The starting design was an 84-residue helical minibinder set against the AB hydrolase superfamily protein YdjP from Alphaproteobacteria. All structures and binding outcomes described here were predicted computationally, not measured.

Target sequence: MTDYTSRTLATCARSVLLTLAMAAPAIAGDFFEVEPGVDLYYEDHGSGLPIVFVPGWTFTTQVFEHQIEAFAKDHRVITFDPRSHGRSTLTLEGNNYVTQGADLAKLLDHLKVEKPVLVGWSFGCLTTWEFIKTRSVDAASAHMCIDLSPTPLTGNDGDWAEGSVAEIAELYSGIQSAEGQRNVINWYADEVMIEQDYTPELSRWIVDQSTKSPPFVAAAYLAAGNFSNYLETAKEVDAKLPSAFVIADHWSDSAKAYLAVHTPNSSVQAFGGHMMFWEYADRFNRVLAGFIAQIE

Starting binder sequence: MSELEKDPQIQKAVAVLTIFLMKLYEAKGLKIDVEYIEQAALEYFAEKRAAGETDISPYSEETSQIFVKGLDEVFERAGELARQ

A model of the two together, with the target as the first chain:
């Protein structure tokens, strides 16, 4: 007669070990070789309708932590560190939004992502517009831009733009050294990105994340971003896709005026600072969920 | 003076690159007389016009990327002119 107690204990021990092995830590993400020697760090969470989040100038997947938490329950949430950002390979060439759009397209092909909801933050909007420009509007199911004009420079006074040529050249100059870059990023975070308490911990998290892109990368992307124009792509998105803008308060009047002329079908929400999707995550996530619900 | 120096579109394009490059020279601790930058920028945009670019603007989708490339090329050329 087989020992019932011995067999039962062995079964429980295997079940406990399998349960503990299946409780492995959360996935930190993975790497995709977009071209020989260039690896993109990406995160791919959950399943269902794909939502792609693209970070802004020098930022990383980390900024979307509150969106991943909220949306991965019912959606496939994808984000990545762009070329020369965060954990992605640092390159001497290709630090521009044309290449970043092509990199995104290759990543999504690799992950077999079709017709995602695209959400760009700041210069991440340039990446999503470049992707649509090259792959057509049929390659996306909806588009949201967080806080960027399709024309970062403009020749028209009072238009919705990043600033004058002289003001942008001053920023370009200020980021040419490691110390200057840290000072500019810290100032921008305190004055423009964050409205609430700008603590030393938040400062370290923002500045350390952003300065993983060295000065020559930061300068290349700043120039490439400001010398971009995606107005015609933004108009096509407005005409053919569900389209939304979420705008920081400090320039919302000029943004609303601009969008009423150029993208009149797009929804516009205005609140918070440049990083409102992180700082006011509950409100931003409700806006995004409502936007996505229209197309599901 | 060349006919291109009088072209208002070229004058504006040269001014844009010159503003950026004077700030870049300052940030790197390098000295340069502004006329070397302006001369190099004029040469650069004259080459683009000769290659068939009929509307040179930092605000146009079609030609704005000429300015990104111009930052590097004009910076190097201005340094060459200053060393002569």
């Amino acid at each position: 007669m087989t020992d019932y107690t011995s067999r039962t204990l062995a079964t429980c021990a295997r079940s406990v070990l399998l349960t503990l092995a299946m409780a492995a830590p959360a996935i930190a993400g993975d790497f995709f070789e977009v071209e020989p020697g260039v690896d993109l760090y990406y995160e791919d969470h959950g399943s269902g309708l794909p939502i792609v989040f693209v970070p802004g100038w020098t930022f990383t997947t980390q900024v979307f932590e509150h969106q991943i938490e909220a949306f991965a329950k019912d959606h496939r949430v994808i984000t990545f560190d762009p070329r020369s950002h965060g954990r992605s390979t640092l390159t001497l060439e290709g630090n521009n939004y044309v290449t970043q759009g092509a990199d995104l397209a290759k990543l999504l092909d690799h992950l077999k992502v079709e017709k995602p909801v695209l959400v760009g933050w700041s210069f991440g909007c340039l990446t999503t517009w470049e992707f649509i420009k090259t792959r057509s509007v049929d390659a996306a199911s909806a588009h949201m831009c967080i806080d960027l004009s399709p024309t970062p420079l403009t020749g028209n006074d009072g238009d919705w733009a990043e600033g004058s040529v002289a003001e942008i050249a001053e920023l370009y100059s200020g980021i040419q050294s490691a110390e200057g870059q840290r000072n500019v990023i810290n100032w921008y975070a305190d004055e423009v990105m964050i409205e609430q308490d700008y603590t030393p911990e938040l400062s370290r998290w923002i500045v350390d994340q952003s300065t993983k892109s060295p000065p020559f990368v930061a300068a290349a992307y700043l120039a490439a971003g400001n010398f971009s124009n995606y107005l015609e792509t933004a108009k096509e998105v407005d005409a053919k896709l569900p389209s939304a803008f979420v705008i920081a308060d400090h320039w919302s009047d000029s943004a609303k005026a601009y969008l009423a002329v150029h993208t009149p079908n797009s929804s516009v929400q205005a609140f918070g600072g440049h990083m409102m999707f992180w700082e006011y995550a509950d409100r931003f996530n409700r806006v995004l969920a409502g936007f996505i619900a229209q197309i599901e | 003076m060349s006919e291109l120096e009088k072209d208002p579109q070229i004058q504006k394009a040269v001014a844009v690159l010159t503003i950026f490059l004077m700030k870049l020279y300052e940030a790197k601790g390098l000295k340069i007389d502004v006329e070397y930058i302006e001369q190099a920028a004029l040469e650069y945009f004259a080459e683009k016009r000769a290659a068939g670019e009929t509307d040179i603007s930092p605000y146009s989708e079609e030609t704005s990327q000429i300015f990104v490339k111009g930052l590097d090329e004009v910076f190097e050329r201005a340094g060459e002119l200053a060393r002569q």

Binder helix 1 lay along the target helix bearing Val165 to Gln176, with its Phe20 among hydrophobic side chains and its Lys23 paired with target Glu170. Helix 3 covered target Phe227, and Tyr59, in the preceding binder loop, rested on the target loop at Leu153 to Gly155.

## Design 1: Pro58Glu

Binder loop residue Pro58 originally leaned on target Phe227. The binder bearing Pro58Glu was predicted to stick about as well as the starting design, which was retained. The glutamate found no steady partner and a few other contacts lapsed, but new ones may have compensated: binder Tyr59 reached Phe227, and binder Glu62 paired with target Lys133.

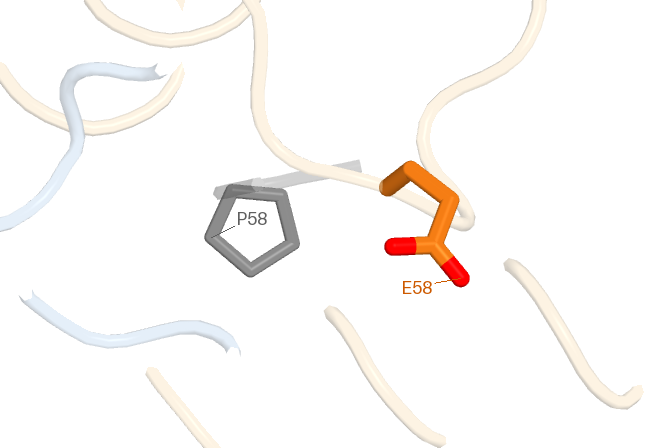
Pro58Glu, with the old binder laid onto the new pose, the old side chain gray and the new orange; target residues, otherwise blue, are too distant to appear. These views use one predicted model apiece and draw its polar contacts as dashes; only those that persist from model to model count as bonds in the text.

## Design 2: Phe20Ala

Binder Phe20 contacted target Val165, Ile168, Ala169, Tyr172 and Phe227. Predicted binding by the Phe20Ala variant trailed that of the starting design. Alanine reached only Phe227 and the binder shifted, probably because a methyl group could not fill the space left by the ring.

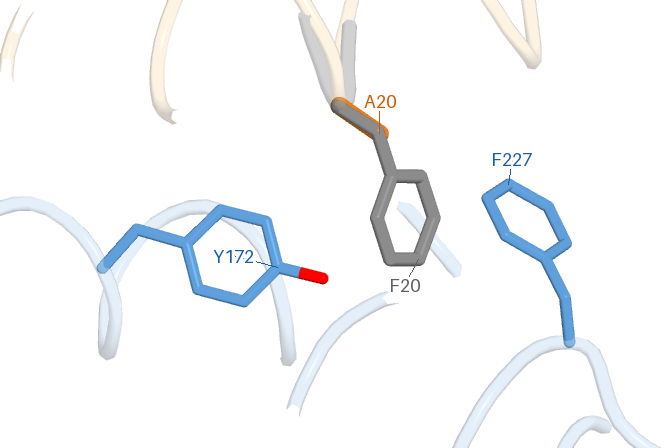
Phe20Ala beside target Tyr172 and Phe227, with the old binder laid onto the new pose.

## Design 3: Tyr59Lys

Binder Tyr59 lay against target Leu153, Thr154 and Gly155, and its backbone hydrogen-bonded to Asn229. Once Tyr59Lys was made, the modelled grip was looser than that of the starting design. Only the backbone bond survived, suggesting that a flexible, charged chain was a poor substitute for the flat ring.

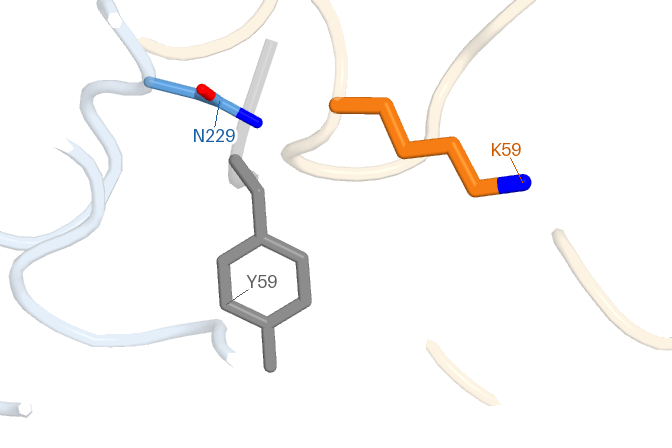
Tyr59Lys beside target Asn229, with the old binder laid onto the new pose.

## Design 4: Pro58His, Ser60Asp and Val68Leu

Binder Pro58 contacted target Phe227, Ser60 grazed target Asn229, and Val68 in helix 3 met target Ala224 and Phe227. In predicted binding, the three mutations were a step backward from the starting design. His58 and Asp60 only brushed Asn229, while Leu68 kept Ala224 alone. Reduced packing around Phe227 may have contributed, although Design 1 tolerated similar losses.

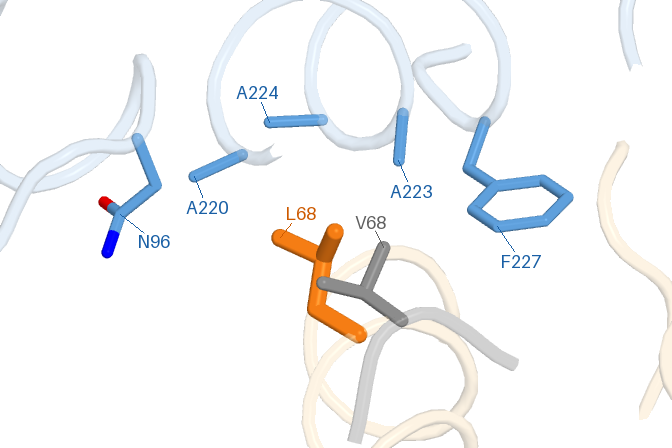
Val68Leu near target Ala223, Ala224 and Phe227.

## Design 5: Ala27Lys and Glu61Pro

Ala27, in binder helix 1, touched target Ser173 and Gln176, while loop residue Glu61 formed a salt bridge with target Lys133 and contacted Asn229. Checked in silico, the pair looked like an upgrade and became the best design so far. Lys27 kept Ser173 and Pro61 kept Asn229. Binder Glu62 took over the salt bridge, and binder Ser64 gained a hydrogen bond to the backbone of target Ala224. Proline may have stiffened the approach to helix 3, but neither mutation was tested alone.

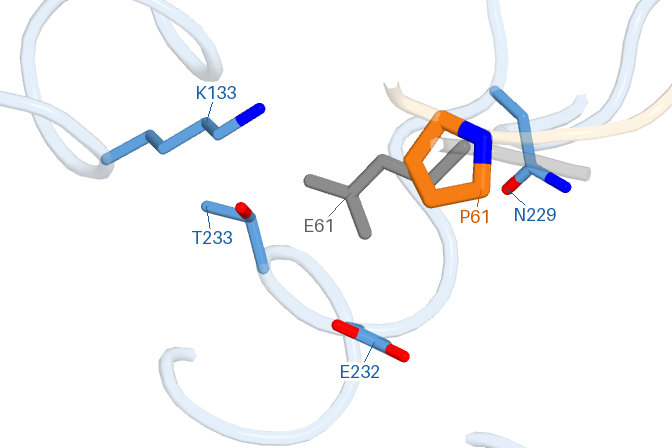
Glu61Pro near target Lys133 and Asn229.

## Design 6: Tyr25Phe

Tyr25, in binder helix 1, had no lasting contact with the target. The binder bearing Tyr25Phe was predicted to stick less well than the best design so far. Phenylalanine also stayed clear of the target, so the contacts did not explain the cost of removing the hydroxyl.

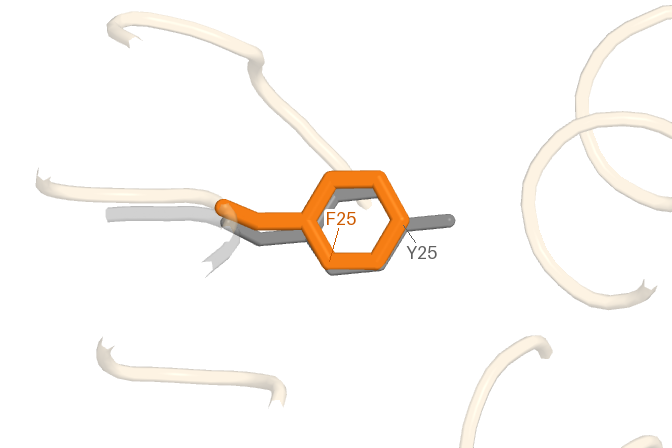
Tyr25Phe, with no target residue near enough to be drawn.

## Design 7: Leu24Ile and Tyr59Arg

Leu24, in binder helix 1, contacted target Gln176, and Tyr59 still covered the target's Leu153 loop. Computed binding by this variant fell far behind that of the best design so far. Ile24 moved to target Tyr172. Arg59 hydrogen-bonded to target Thr151 and the Leu153 backbone and formed a salt bridge with Asp159. These polar contacts may not have repaid the cost of stripping water from a charge, consistent with Tyr59Lys, though Leu24Ile could share the blame.

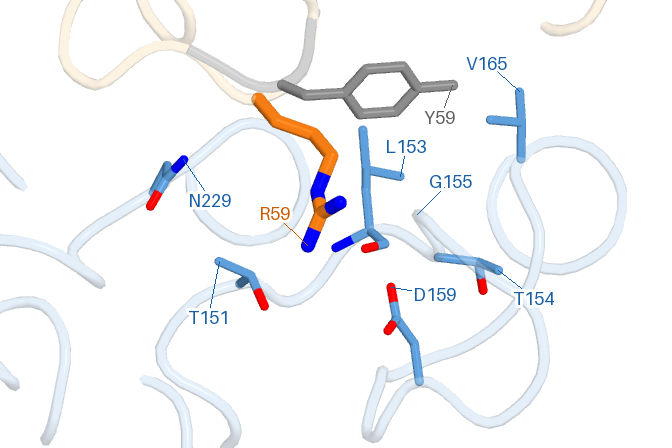
Tyr59Arg near target Thr151, Leu153 and Asp159.

## Design 8: Thr63Ala

Thr63, in binder helix 3, had no stable target partner. With Thr63Ala, the binder was expected to grip more tightly than the best design so far, and the mutation was kept. Ala63 only grazed target Phe227, but neighbouring Ser64 gained packing against target Ala224 and a backbone-to-backbone hydrogen bond with Phe227. Alanine, smaller and more favorable to helices, plausibly let helix 3 settle closer, outweighing the loss of the Glu62 salt bridge.

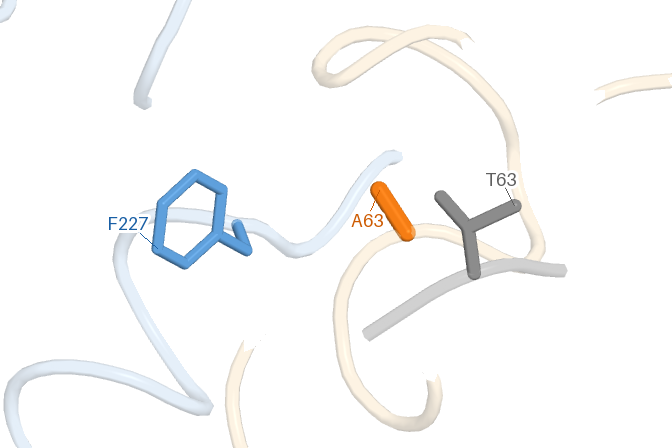
Thr63Ala beside target Phe227.

## Design 9: Val16Met, Ile19Met and Ala63Phe

In binder helix 1, Val16 contacted target Val165 and Phe227, and Ile19 contacted Val165; binder Ala63 skimmed Phe227. For predicted binding, enlarging all three was a step back from the best design so far. Met16 lost Phe227, Met19 added target Ala166 and Ala169, and Phe63 pressed on Phe227. Binder Phe20 lost Val165 and Ser64 lost its backbone-to-backbone bond, suggesting that the added bulk displaced existing contacts.

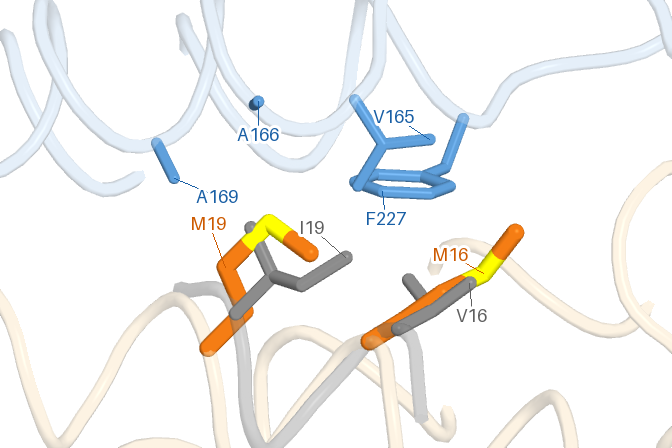
Ile19Met and Val16Met near target Val165, Ala166, Ala169 and Phe227.

## Design 10: Ser60Phe and Ala63Pro

Binder Ser60 lightly touched target Phe227 and Asn229, and Ala63 lay at the edge of Phe227. In silico, the pair looked like a severe downgrade from the best design so far. The binder could not be placed reliably. Proline may have distorted helix 3, or phenylalanine may have crowded the interface.

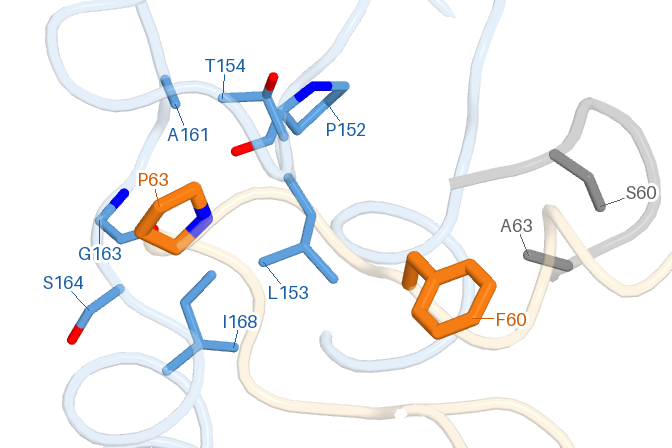
Ala63Pro and Ser60Phe near target Pro152, Leu153 and Ile168, with the variant laid onto the earlier design's pose.

## Design 11: Lys23Leu and Pro61Asn

Binder Lys23 lay on target Ala169 and formed a salt bridge with Glu170, while binder Pro61 brushed target Asn229. The binder bearing both mutations was predicted to stick far worse than the best design so far. Leu23 touched the same residues without pairing charges, and Asn61 contacted target Asn229 and Tyr230. Binder Ser64 lost its hold on Ala224 and its backbone bond to Phe227. The missing salt bridge, a looser loop, or both could have been responsible.

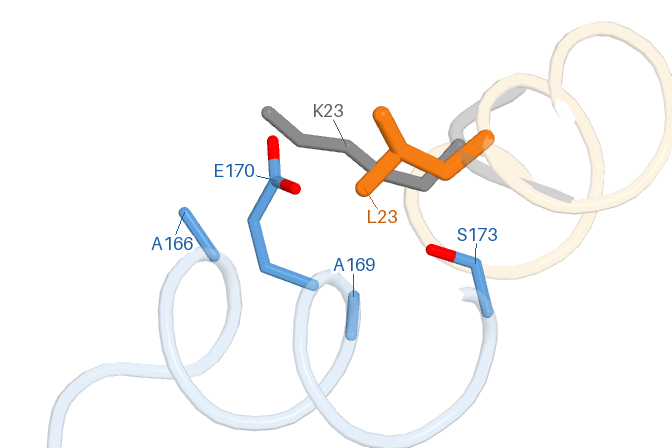
Lys23Leu near target Ala169 and Glu170.

## Design 12: Phe20Ile and Lys23Ile

Binder Phe20 filled the hydrophobic patch around target Ile168 and Tyr172, and Lys23 paired with target Glu170. Predicted binding by the double variant lagged far behind that of the best design so far. No dependable bound arrangement emerged, probably because the ring and the charge were removed together.

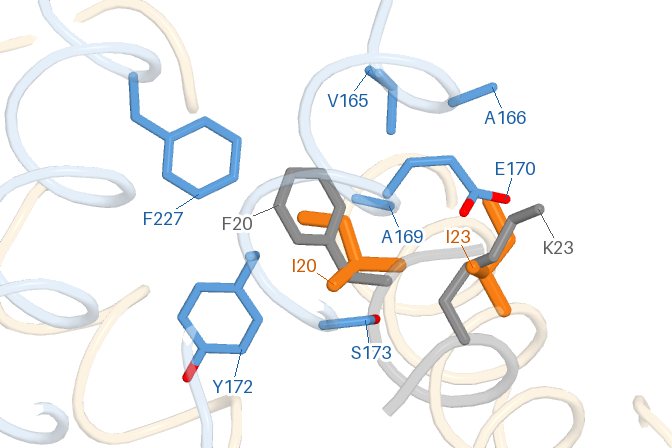
Phe20Ile and Lys23Ile with target Val165, Glu170, Tyr172 and Phe227.

## Design 13: Phe20Ala and Lys27Asp

Binder Phe20 occupied the same patch, and Lys27 rested on target Ser173. Once both were mutated, the modelled grip was far looser than that of the best design so far, and the binder's position was uncertain. Phe20Ala had already been harmful alone; aspartate may have added repulsion from target Glu170.

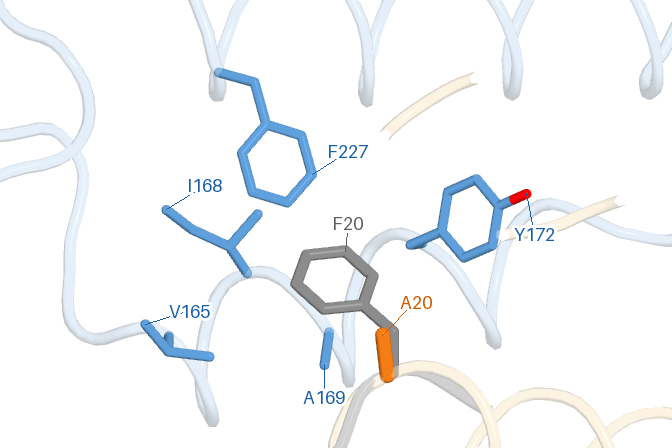
Phe20Ala near target Ile168, Tyr172 and Phe227, with the variant laid onto the earlier design's pose.

## Design 14: Ile19Val and Pro58Leu

Binder Ile19 contacted target Val165, and Pro58 contacted target Phe227. In computed binding, the pair was a step backward from the best design so far. Val19 added target Ala166 and Leu58 kept Phe227, but binder Tyr59 lost Leu153 and Ser64 lost its packing against Ala224. Replacing proline may have relaxed the loop that positioned them.

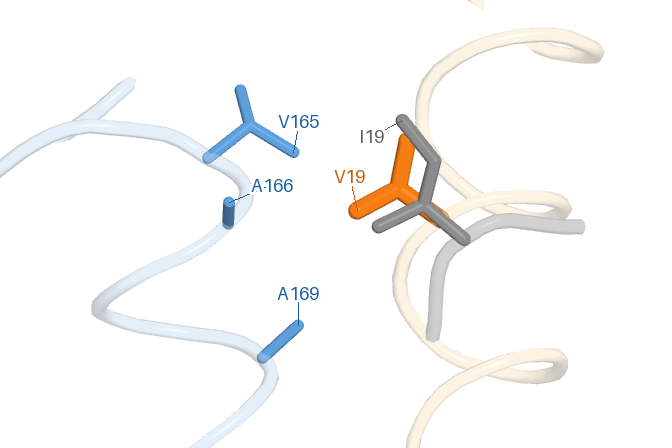
Ile19Val near target Val165, Ala166 and Ala169.

## Design 15: Ile19Val, Ala46Ile and Ser60Gly

Binder Ile19 met target Val165, Ala46 in helix 2 had no steady partner, and Ser60 grazed target Phe227 and Asn229. Checked in silico, the trio looked like an upgrade on the best design so far and was kept. Val19 again added Ala166, Ile46 stayed off the target, and Gly60 remained peripheral. Because Ile19Val also appeared in Design 14, the gain could not be assigned to it; effects on the binder's own shape were possible.

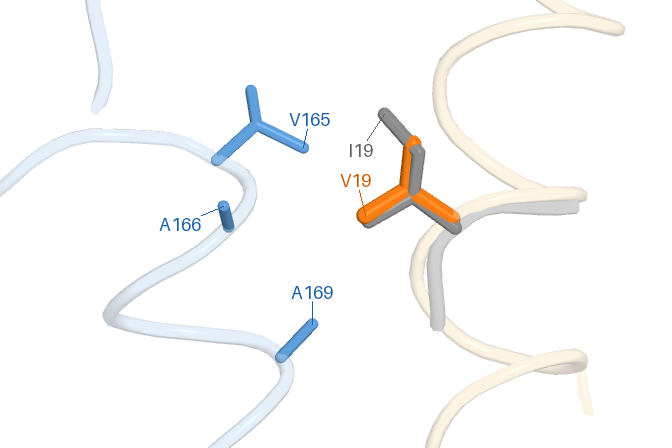
Ile19Val beside target Val165, Ala166 and Ala169.

## What the predictions favored

Design 15 was the best overall and was predicted to bind far better than the start. It carried Ile19Val, Ala27Lys, Ala46Ile, Ser60Gly, Glu61Pro and Thr63Ala.

Final binder sequence: MSELEKDPQIQKAVAVLTVFLMKLYEKKGLKIDVEYIEQAALEYFIEKRAAGETDISPYGPEASQIFVKGLDEVFERAGELARQ

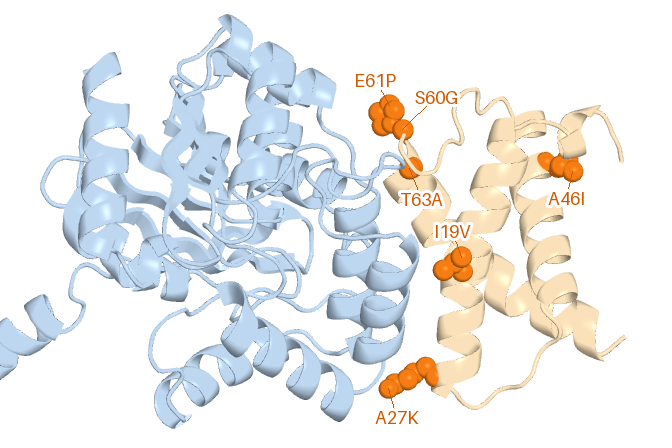
The final complex, with the target pale blue, the binder pale orange and side chains that differ from the start as orange spheres.

On binder helix 1, the predictions favored an aromatic Phe20 between target Val165, Tyr172 and Phe227, compact hydrophobic residues at 16 and 19, and a positive Lys23 opposite target Glu170. In the binder loop, they favored Tyr59 against target Leu153 to Gly155, followed by glycine and proline, although those two arrived only alongside other mutations. In helix 3, they favored a small Ala63, with Ser64 bonding to the target backbone and hydrophobic Phe67, Val68 and Leu71 covering target Phe227, Ala224 and Tyr172.

They disfavored shrinking Phe20, placing a positive charge at 59 and removing the Tyr25 hydroxyl, as well as combinations that neutralized Lys23, added bulk at 16, 19 and 63, or put phenylalanine at 60 with proline at 63.